A nanobody against a BrnT family toxin

The last residue of the target, a BrnT family toxin from an Acidobacteriota bacterium, is a tyrosine, and the starting nanobody (VHH) holds it with framework residues rather than with its CDR loops. The rest of the site combines aromatic side chains, acidic residues and exposed backbone. The structures and effects described here are all computed: a prediction, not an assay, decides each outcome.

Target sequence: MFRWDESKREKVIAEHGVDFAGIEDVFDDPFGVYYDDFNHSGEEMRYAVIGKTARYGLVILIFSAQGEEIRFITARRAEKWMVKKYERQRKRY

Starting nanobody: EVQLVESGGGLVQAGGSLRLSCAASGSVRMIYTSRWYRQAPGKQRELVASINGSGSTYYVDSVKGRFTISRDNAENTLYLQMNSLKPEDTAVYYCWDLSAMLSGGDYWGQGTQVTVSS

Structure prediction before any mutation:
């Protein structure tokens, strides 16, 4: 189950032009590239995925897990270096 | 701590079949994306197959039509049915699961060796 803070969703739309509600399919990308992020204050584990979405193309999503729930923290369209990394891995298959 | 445990590998003649299994230790439920990877000696780990939360599957071209990924919710187990095996399928096979990764453990297990003799 995917969850997020609605005020954070609005902020990410305003700052990055990406809506959390429009990127849940990032997890369906068989070529999604996952990273372990680090606790910045020792509060929670954060992760990142670079993956394709229907609405925005390639995005990076920062998220955390709480039980069986995935909580979206922030998202944006992938930068050029992320695109290169994703495409390099994709072409190997 | 959650670990993924692969099993079902072995030595098989070309043209043969094997069925790999993957179970997660602990209380982790495989409800999102799960994948099979493989790693041949001297090569990087590569994607083989993927199944998402809705049950849709993806296969790399080299295994399409020969391998089938599946998941049993009641058993909480990921499978890879491998038919028409070729020597180039020889590798250590690893499962990967998003929920296991998010549980903070070592989400790469020891893998299971598949050896296909010509």
């Amino acid at each position: 189950m995917f969850r997020w803070d609605e005020s954070k969703r609005e902020k990410v739309i305003a700052e990055h032009g990406v809506d959390f509600a429009g990127i849940e399919d990032v997890f369906d990308d068989p070529f999604g590239v996952y990273y372990d992020d680090f606790n910045h204050s020792g509060e929670e584990m954060r992760y990142a995925v670079i993956g394709k979405t229907a609405r925005y193309g390639l995005v990076i999503l920062i998220f955390s897990a709480q039980g069986e729930e995935i909580r979206f923290i922030t998202a944006r369209r992938a930068e050029k270096w992320m695109v290169k990394k994703y495409e390099r891995q994709r072409k190997r298959y | 701590e959650v670990q993924l445990v692969e099993s079902g590998g072995g030595l098989v003649q070309a043209g043969g079949s094997l069925r790999l299994s993957c179970a997660a230790s602990g209380s982790v439920r495989m409800i999102y994306t799960s994948r099979w990877y493989r790693q041949a000696p001297g090569k990087q780990r590569e994607l083989v197959a993927s199944i998402n939360g809705s049950g849709s599957t993806y296969y790399v071209d080299s295994v399409k039509g020969r391998f089938t990924i599946s998941r049993d919710n009641a058993e909480n187990t990921l499978y890879l049915q491998m038919n028409s095996l070729k020597p180039e399928d020889t590798a250590v096979y690893y499962c990967w699961d998003l929920s296991a990764m998010l549980s903070g453990g070592d989400y790469w297990g020891q893998g299971t060796q598949v050896t296909v003799s010509s």

Numbering runs sequentially along each chain, not by an antibody scheme. The terminal tyrosine, target Tyr93, lies against binder Glu46, Leu47 and Val60. CDR1 reaches the target's N-terminus and Glu68, CDR2 covers target Asp28, Pro30 and Phe31, and CDR3 lies across a hydrophobic surface that includes target Tyr34, Tyr47 and Phe63. Each variant makes one mutation in the running best, initially this starting design, and is compared with it.

The first variant changes threonine 33 to leucine in CDR1, and predicted affinity decreases. Binder Thr33 hydrogen-bonds to the backbone of target Phe27, whereas the leucine variant has no reliably modelled binding mode. Leucine is larger and has no hydroxyl, so it probably both removes the bond and crowds the site.

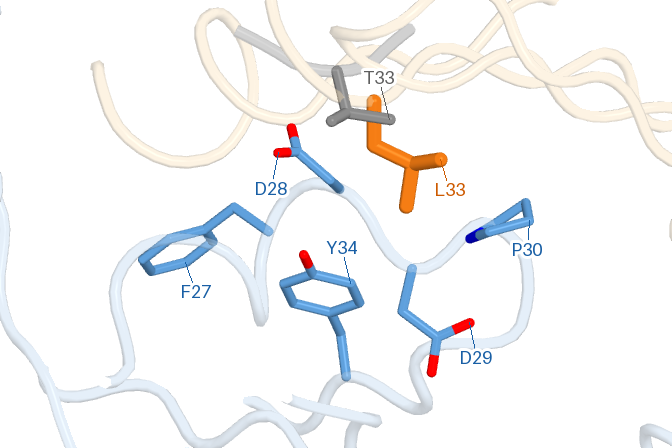
Threonine 33 to leucine near target Phe27, Asp28 and Pro30, with the old side chain gray, the new one orange and target residues blue. These views use one predicted model apiece and draw its polar contacts as dashes; the discussion ignores those that don't recur across predictions.

Mutating leucine 98 to valine in CDR3 makes the modelled interaction weaker. The leucine rests against target Phe27 and Tyr34; with valine, the complex cannot be placed with confidence. Valine is still hydrophobic, but it is shorter and branches nearer the backbone, so it may fail to reach those rings.

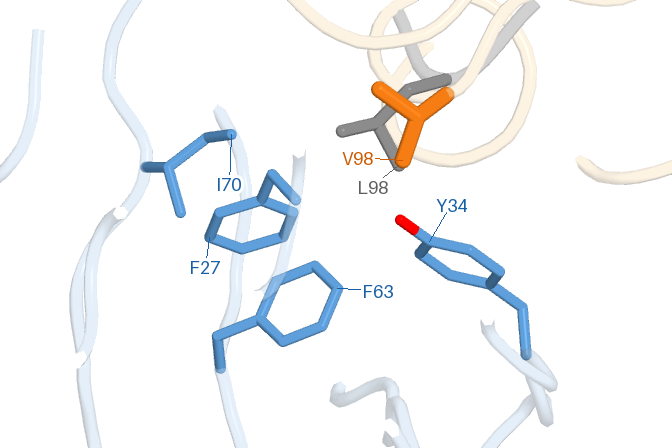
Leucine 98 to valine, with target Phe27, Tyr34, Phe63 and Ile70.

With arginine 29 to lysine in CDR1, predicted affinity increases. The arginine only grazes target Glu68, while the lysine forms a salt bridge with it. Both are positive, so the benefit presumably comes from where the flexible lysine can put its charge. Nearby, binder Ile31 and Tyr32 gain packing against target Met1, and Tyr32 loses a hydrogen bond to that residue's backbone. This variant becomes the running best.

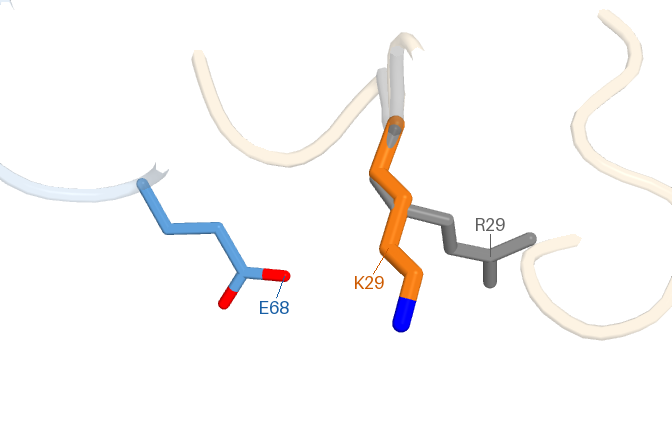
Arginine 29 to lysine beside target Glu68.

The variant with arginine 35 to tyrosine ranks far worse. Binder Arg35 hydrogen-bonds to the backbone of target Asp29 and Gly32, and no dependable complex emerges once it is replaced. A guanidinium group can donate to several carbonyl oxygens at once, an arrangement that a rigid ring with a single hydroxyl is unlikely to reproduce.

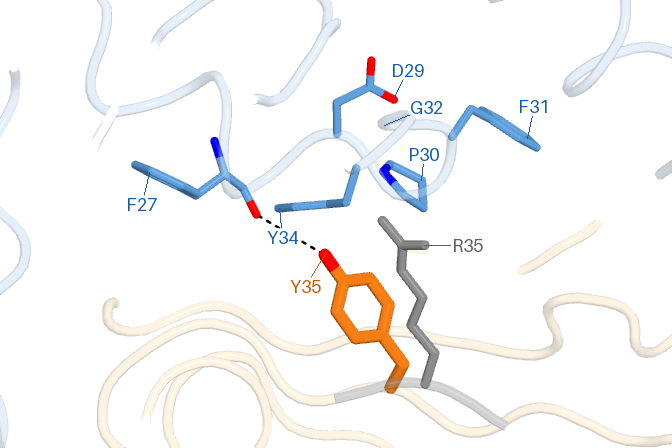
Arginine 35 to tyrosine, with target Asp29, Pro30, Phe31 and Gly32.

Changing isoleucine 31 to leucine in CDR1 lowers predicted affinity sharply. The isoleucine touches target Met1 and Glu68, while the leucine variant's docking is too uncertain to interpret. The two side chains are isomers, which suggests that the position of the branch matters, either for fit or for the shape of the loop.

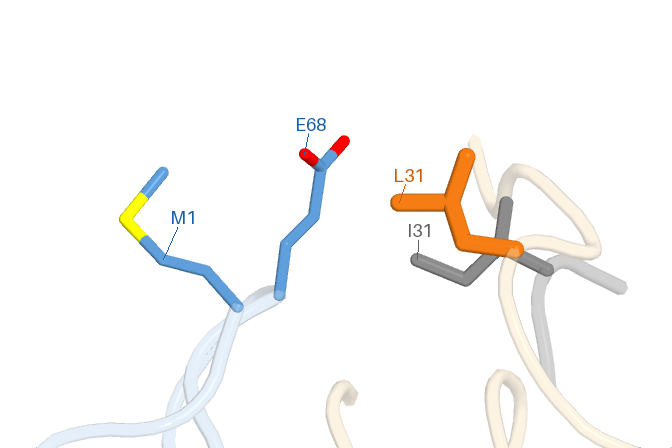
Isoleucine 31 to leucine near target Met1 and Glu68.

Next door, tyrosine 32 to histidine makes the modelled interaction much weaker. Binder Tyr32 lies against target Met1, Phe2 and Ile70 and hydrogen-bonds to the backbone of Glu68. Histidine yields no trustworthy arrangement of the chains. Its smaller, more polar ring probably can neither fill the hydrophobic space nor reach the same backbone partner.

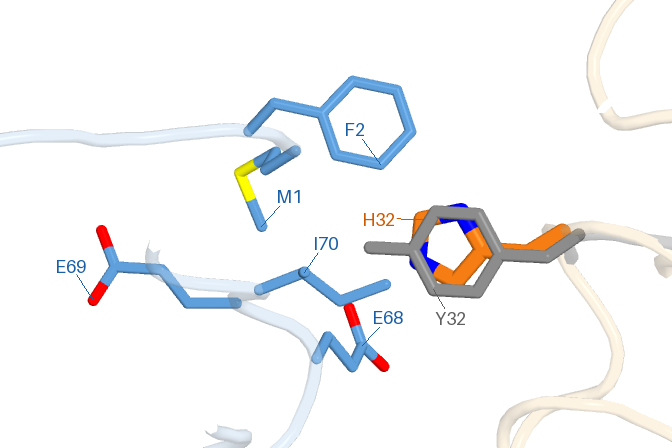
Tyrosine 32 to histidine, with target Met1, Phe2, Glu68 and Ile70.

In CDR2, serine 50 to threonine ranks worse. Either residue touches target Pro30, but in the threonine variant binder Leu47 loses its packing against Pro30 and Phe31. Contacts with target Met1 also shift, as binder Ile31 lets go and Tyr32 regains its hydrogen bond. The added methyl group may be enough to hold the neighbouring leucine away from the target.

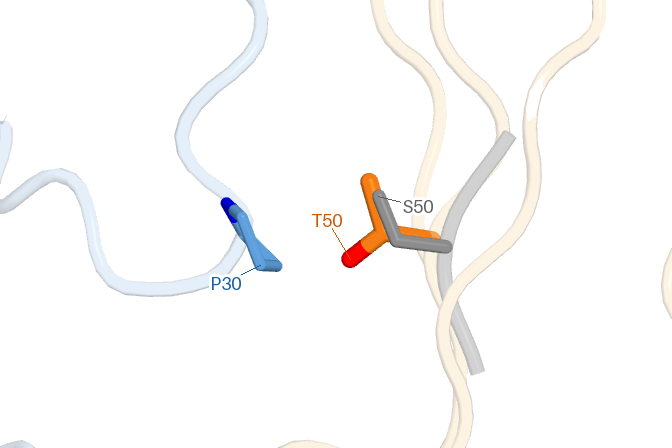
Serine 50 to threonine beside target Pro30.

For tyrosine 58 to phenylalanine, also in CDR2, predicted affinity increases greatly. Both rings pack against target Pro30 and Phe31. Elsewhere, binder Ile31 and Tyr32 give up their packing on target Met1, and Tyr32 hydrogen-bonds to its backbone again. These contacts do not explain so large a gain. One possibility is that the hydroxyl, which shows no hydrogen bond to the target, is costly to bury against a nonpolar patch. Phe58 joins Lys29 in the running best.

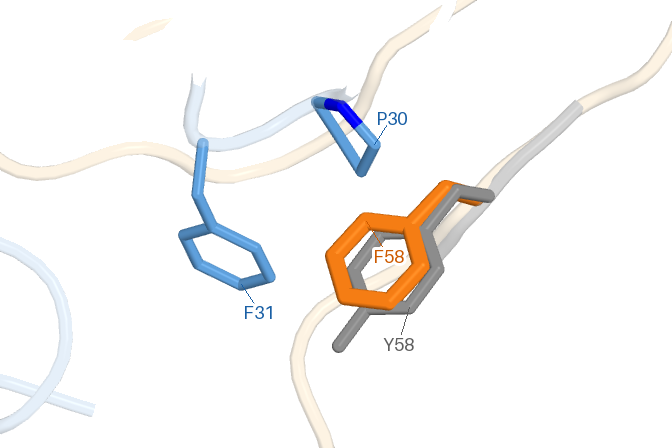
Tyrosine 58 to phenylalanine, with target Pro30 and Phe31.

Serine 103 to alanine in CDR3 leaves the ranking essentially unchanged. Neither side chain makes a lasting contact with the target, so the hydroxyl appears dispensable. Binder Gln44 picks up packing against target Arg92 without evident benefit, and the serine stays.

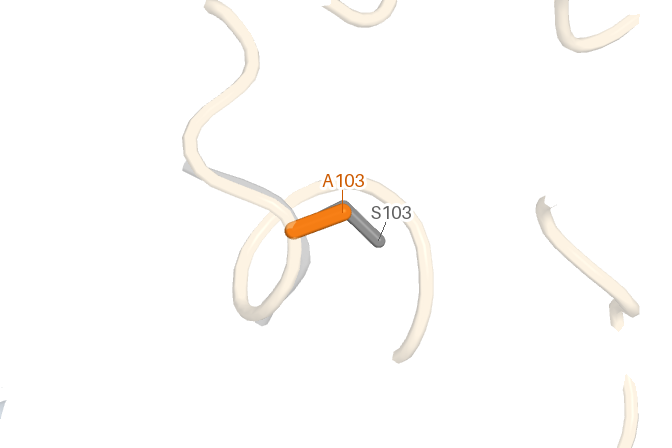
Serine 103 to alanine, with no target residue close enough to be drawn.

When the mutation is asparagine 52 to arginine in CDR2, the modelled interaction gets far weaker. The asparagine sits against target Asp28, and the arginine variant finds no convincing position on the target. A positive charge beside an aspartate can form a salt bridge, but only if there is room, and arginine is probably too long for this close approach.

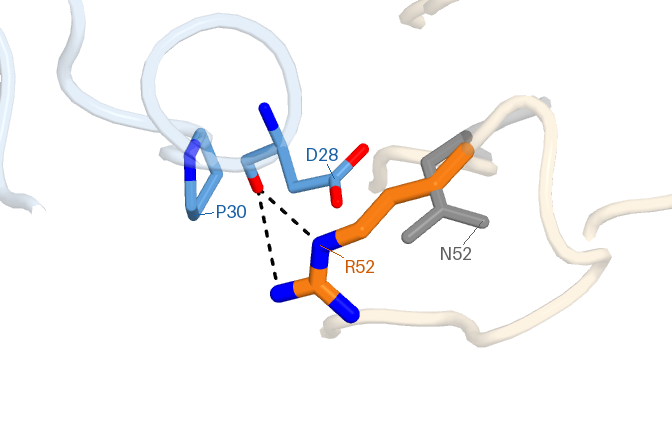
Asparagine 52 to arginine near target Asp28 and Pro30.

Further along CDR2, serine 54 to aspartate ranks better. Neither residue contacts the target steadily. The changes appear elsewhere: binder Tyr107 gains a hydrogen bond to the backbone of target Asp36, and binder Gln44 packs against target Arg92. The effect seems indirect, perhaps through loop conformation or overall charge, and the contacts do not establish its cause. Asp54 is carried forward in the running best.

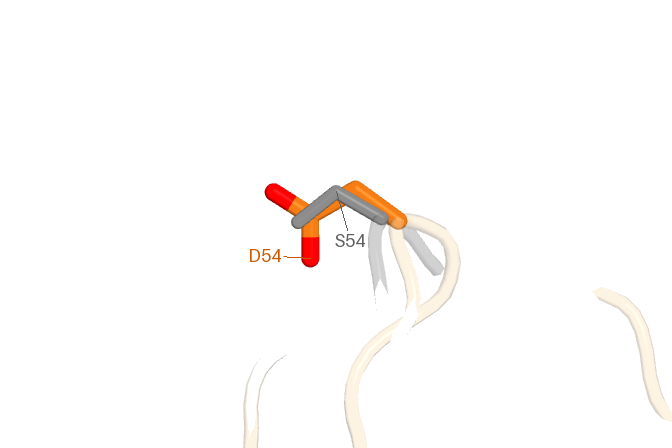
Serine 54 to aspartate, with no target residue near enough to be shown.

Predicted affinity holds about steady with leucine 102 to phenylalanine in CDR3. Both side chains pack against target Tyr47, Phe63, Ala65 and Ile70, and the phenylalanine adds a hydrogen bond from its own backbone to Tyr47. Binder Lys29 gains packing on target Glu68, while binder Tyr107 loses its bond to the Asp36 backbone. This hollow seems to accept either large hydrophobic residue, and the leucine is retained.

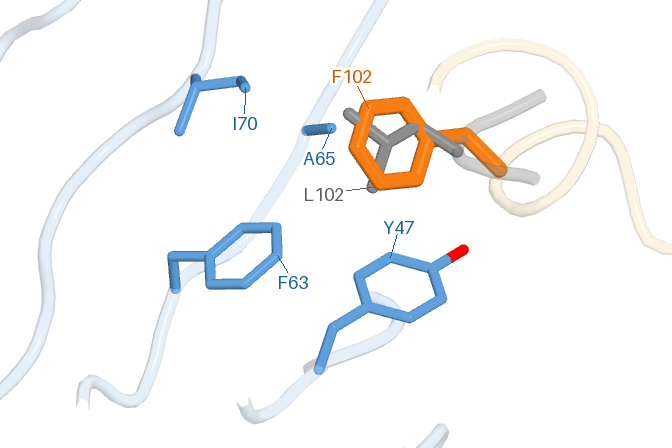
Leucine 102 to phenylalanine among target Tyr47, Phe63, Ala65 and Ile70.

Back in CDR1, tyrosine 32 to valine ranks far worse. The valine touches only target Met1, giving up the tyrosine's packing on Phe2 and Ile70 and its hydrogen bond to the Glu68 backbone. The Lys29 salt bridge also disappears, along with contacts from binder Met101 to target Tyr47 and from binder Tyr107 to the Asp36 backbone. Such widespread losses suggest that the tyrosine helps seat the whole nanobody.

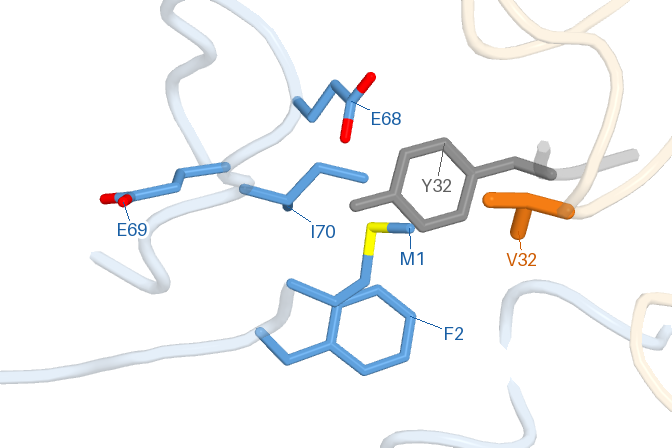
Tyrosine 32 to valine, shown with target Met1, Phe2, Glu68 and Ile70.

Mutating tyrosine 32 to phenylalanine also brings a steep decrease in predicted affinity. The ring still packs against target Phe2 and Ile70, but the hydrogen bond to the Glu68 backbone is gone, and binder Tyr107 loses its bonds to target Asp36. Since only the hydroxyl is removed, that group appears critical. The same mutation helps at binder position 58, where the hydroxyl has no partner on the target.

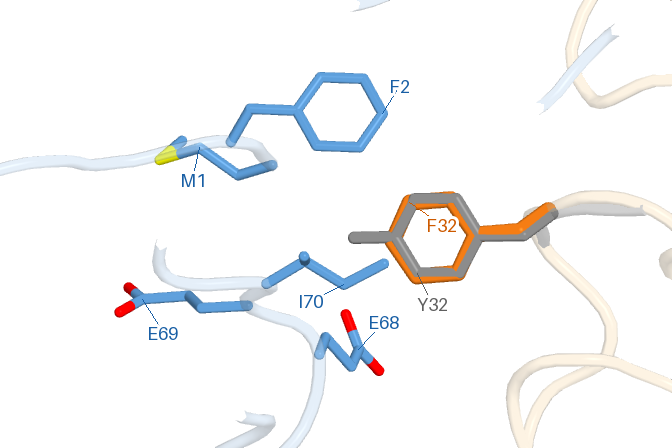
Tyrosine 32 to phenylalanine near target Phe2, Glu68 and Ile70.

With tyrosine 32 to lysine, the modelled interaction is much weaker. The lysine keeps contact with target Ile70 but neither packs on Phe2 nor bonds to the Glu68 backbone. Binder Gln44 gains a backbone hydrogen bond with target Arg92, but the Lys29 salt bridge and the bonds from binder Tyr107 to target Asp36 are lost. Taken together, the substitutions at position 32 suggest that it needs both a ring and a precisely placed hydroxyl.

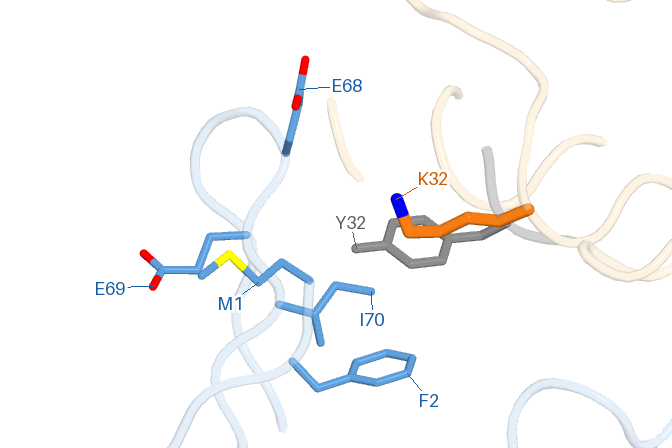
Tyrosine 32 to lysine, with target Phe2, Glu68 and Ile70.

The variant with tryptophan 96 to methionine in CDR3 ranks far worse. The tryptophan packs against target Tyr34, and with methionine the binding mode becomes uncertain. A flexible hydrophobic chain is probably a poor substitute for the broad, rigid indole surface.

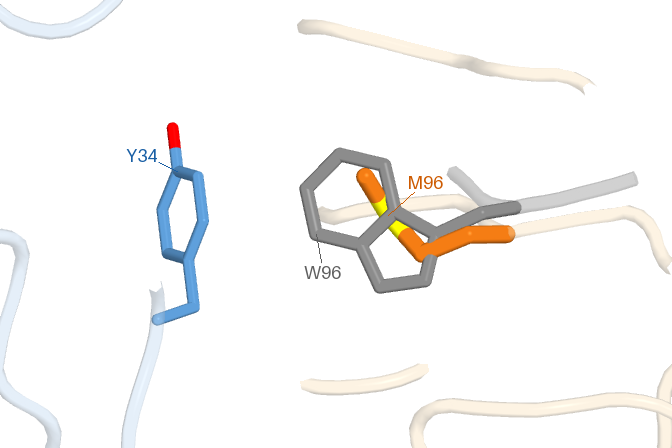
Tryptophan 96 to methionine beside target Tyr34.

The best design overall combines arginine 29 to lysine, tyrosine 58 to phenylalanine and serine 54 to aspartate. It ranks far better than the starting nanobody and its interface is predicted with confidence, although whether it really binds is unknown.

Final nanobody: EVQLVESGGGLVQAGGSLRLSCAASGSVKMIYTSRWYRQAPGKQRELVASINGDGSTFYVDSVKGRFTISRDNAENTLYLQMNSLKPEDTAVYYCWDLSAMLSGGDYWGQGTQVTVSS

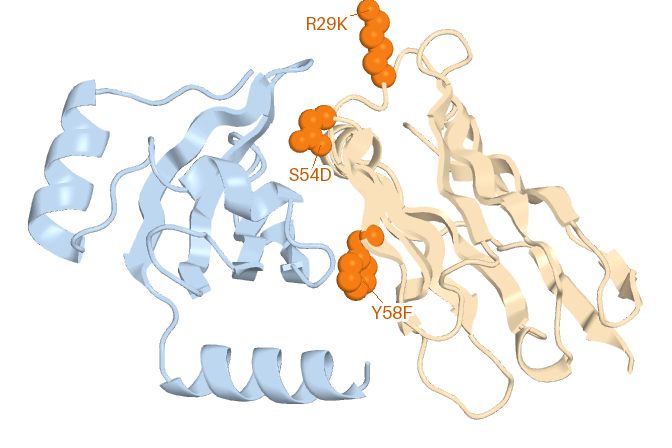
The whole final complex, with the target pale blue, the binder pale orange and the side chains that differ from the start as orange spheres.

Against this target, the predictions favor a binder that hydrogen-bonds to exposed backbone: Tyr32 to target Glu68, Thr33 to target Phe27, and Arg35 to target Asp29 and Gly32. Around these they favor well-fitted hydrophobic side chains, with isoleucine at binder position 31, Trp96 and Leu98 against target Tyr34, leucine or phenylalanine at 102, and phenylalanine at 58 over target Pro30 and Phe31. Binder Lys29 suits target Glu68, and Asp54 helps for reasons that remain unclear. The framework contacts with target Arg92 and Tyr93 are present in the final model, but no mutation tests them directly. The predictions argue against adding bulk at binder positions 33, 50 and 52, trimming 96 or 98, and replacing Tyr32 or Arg35, while an unpaired hydroxyl at 58 is better left off.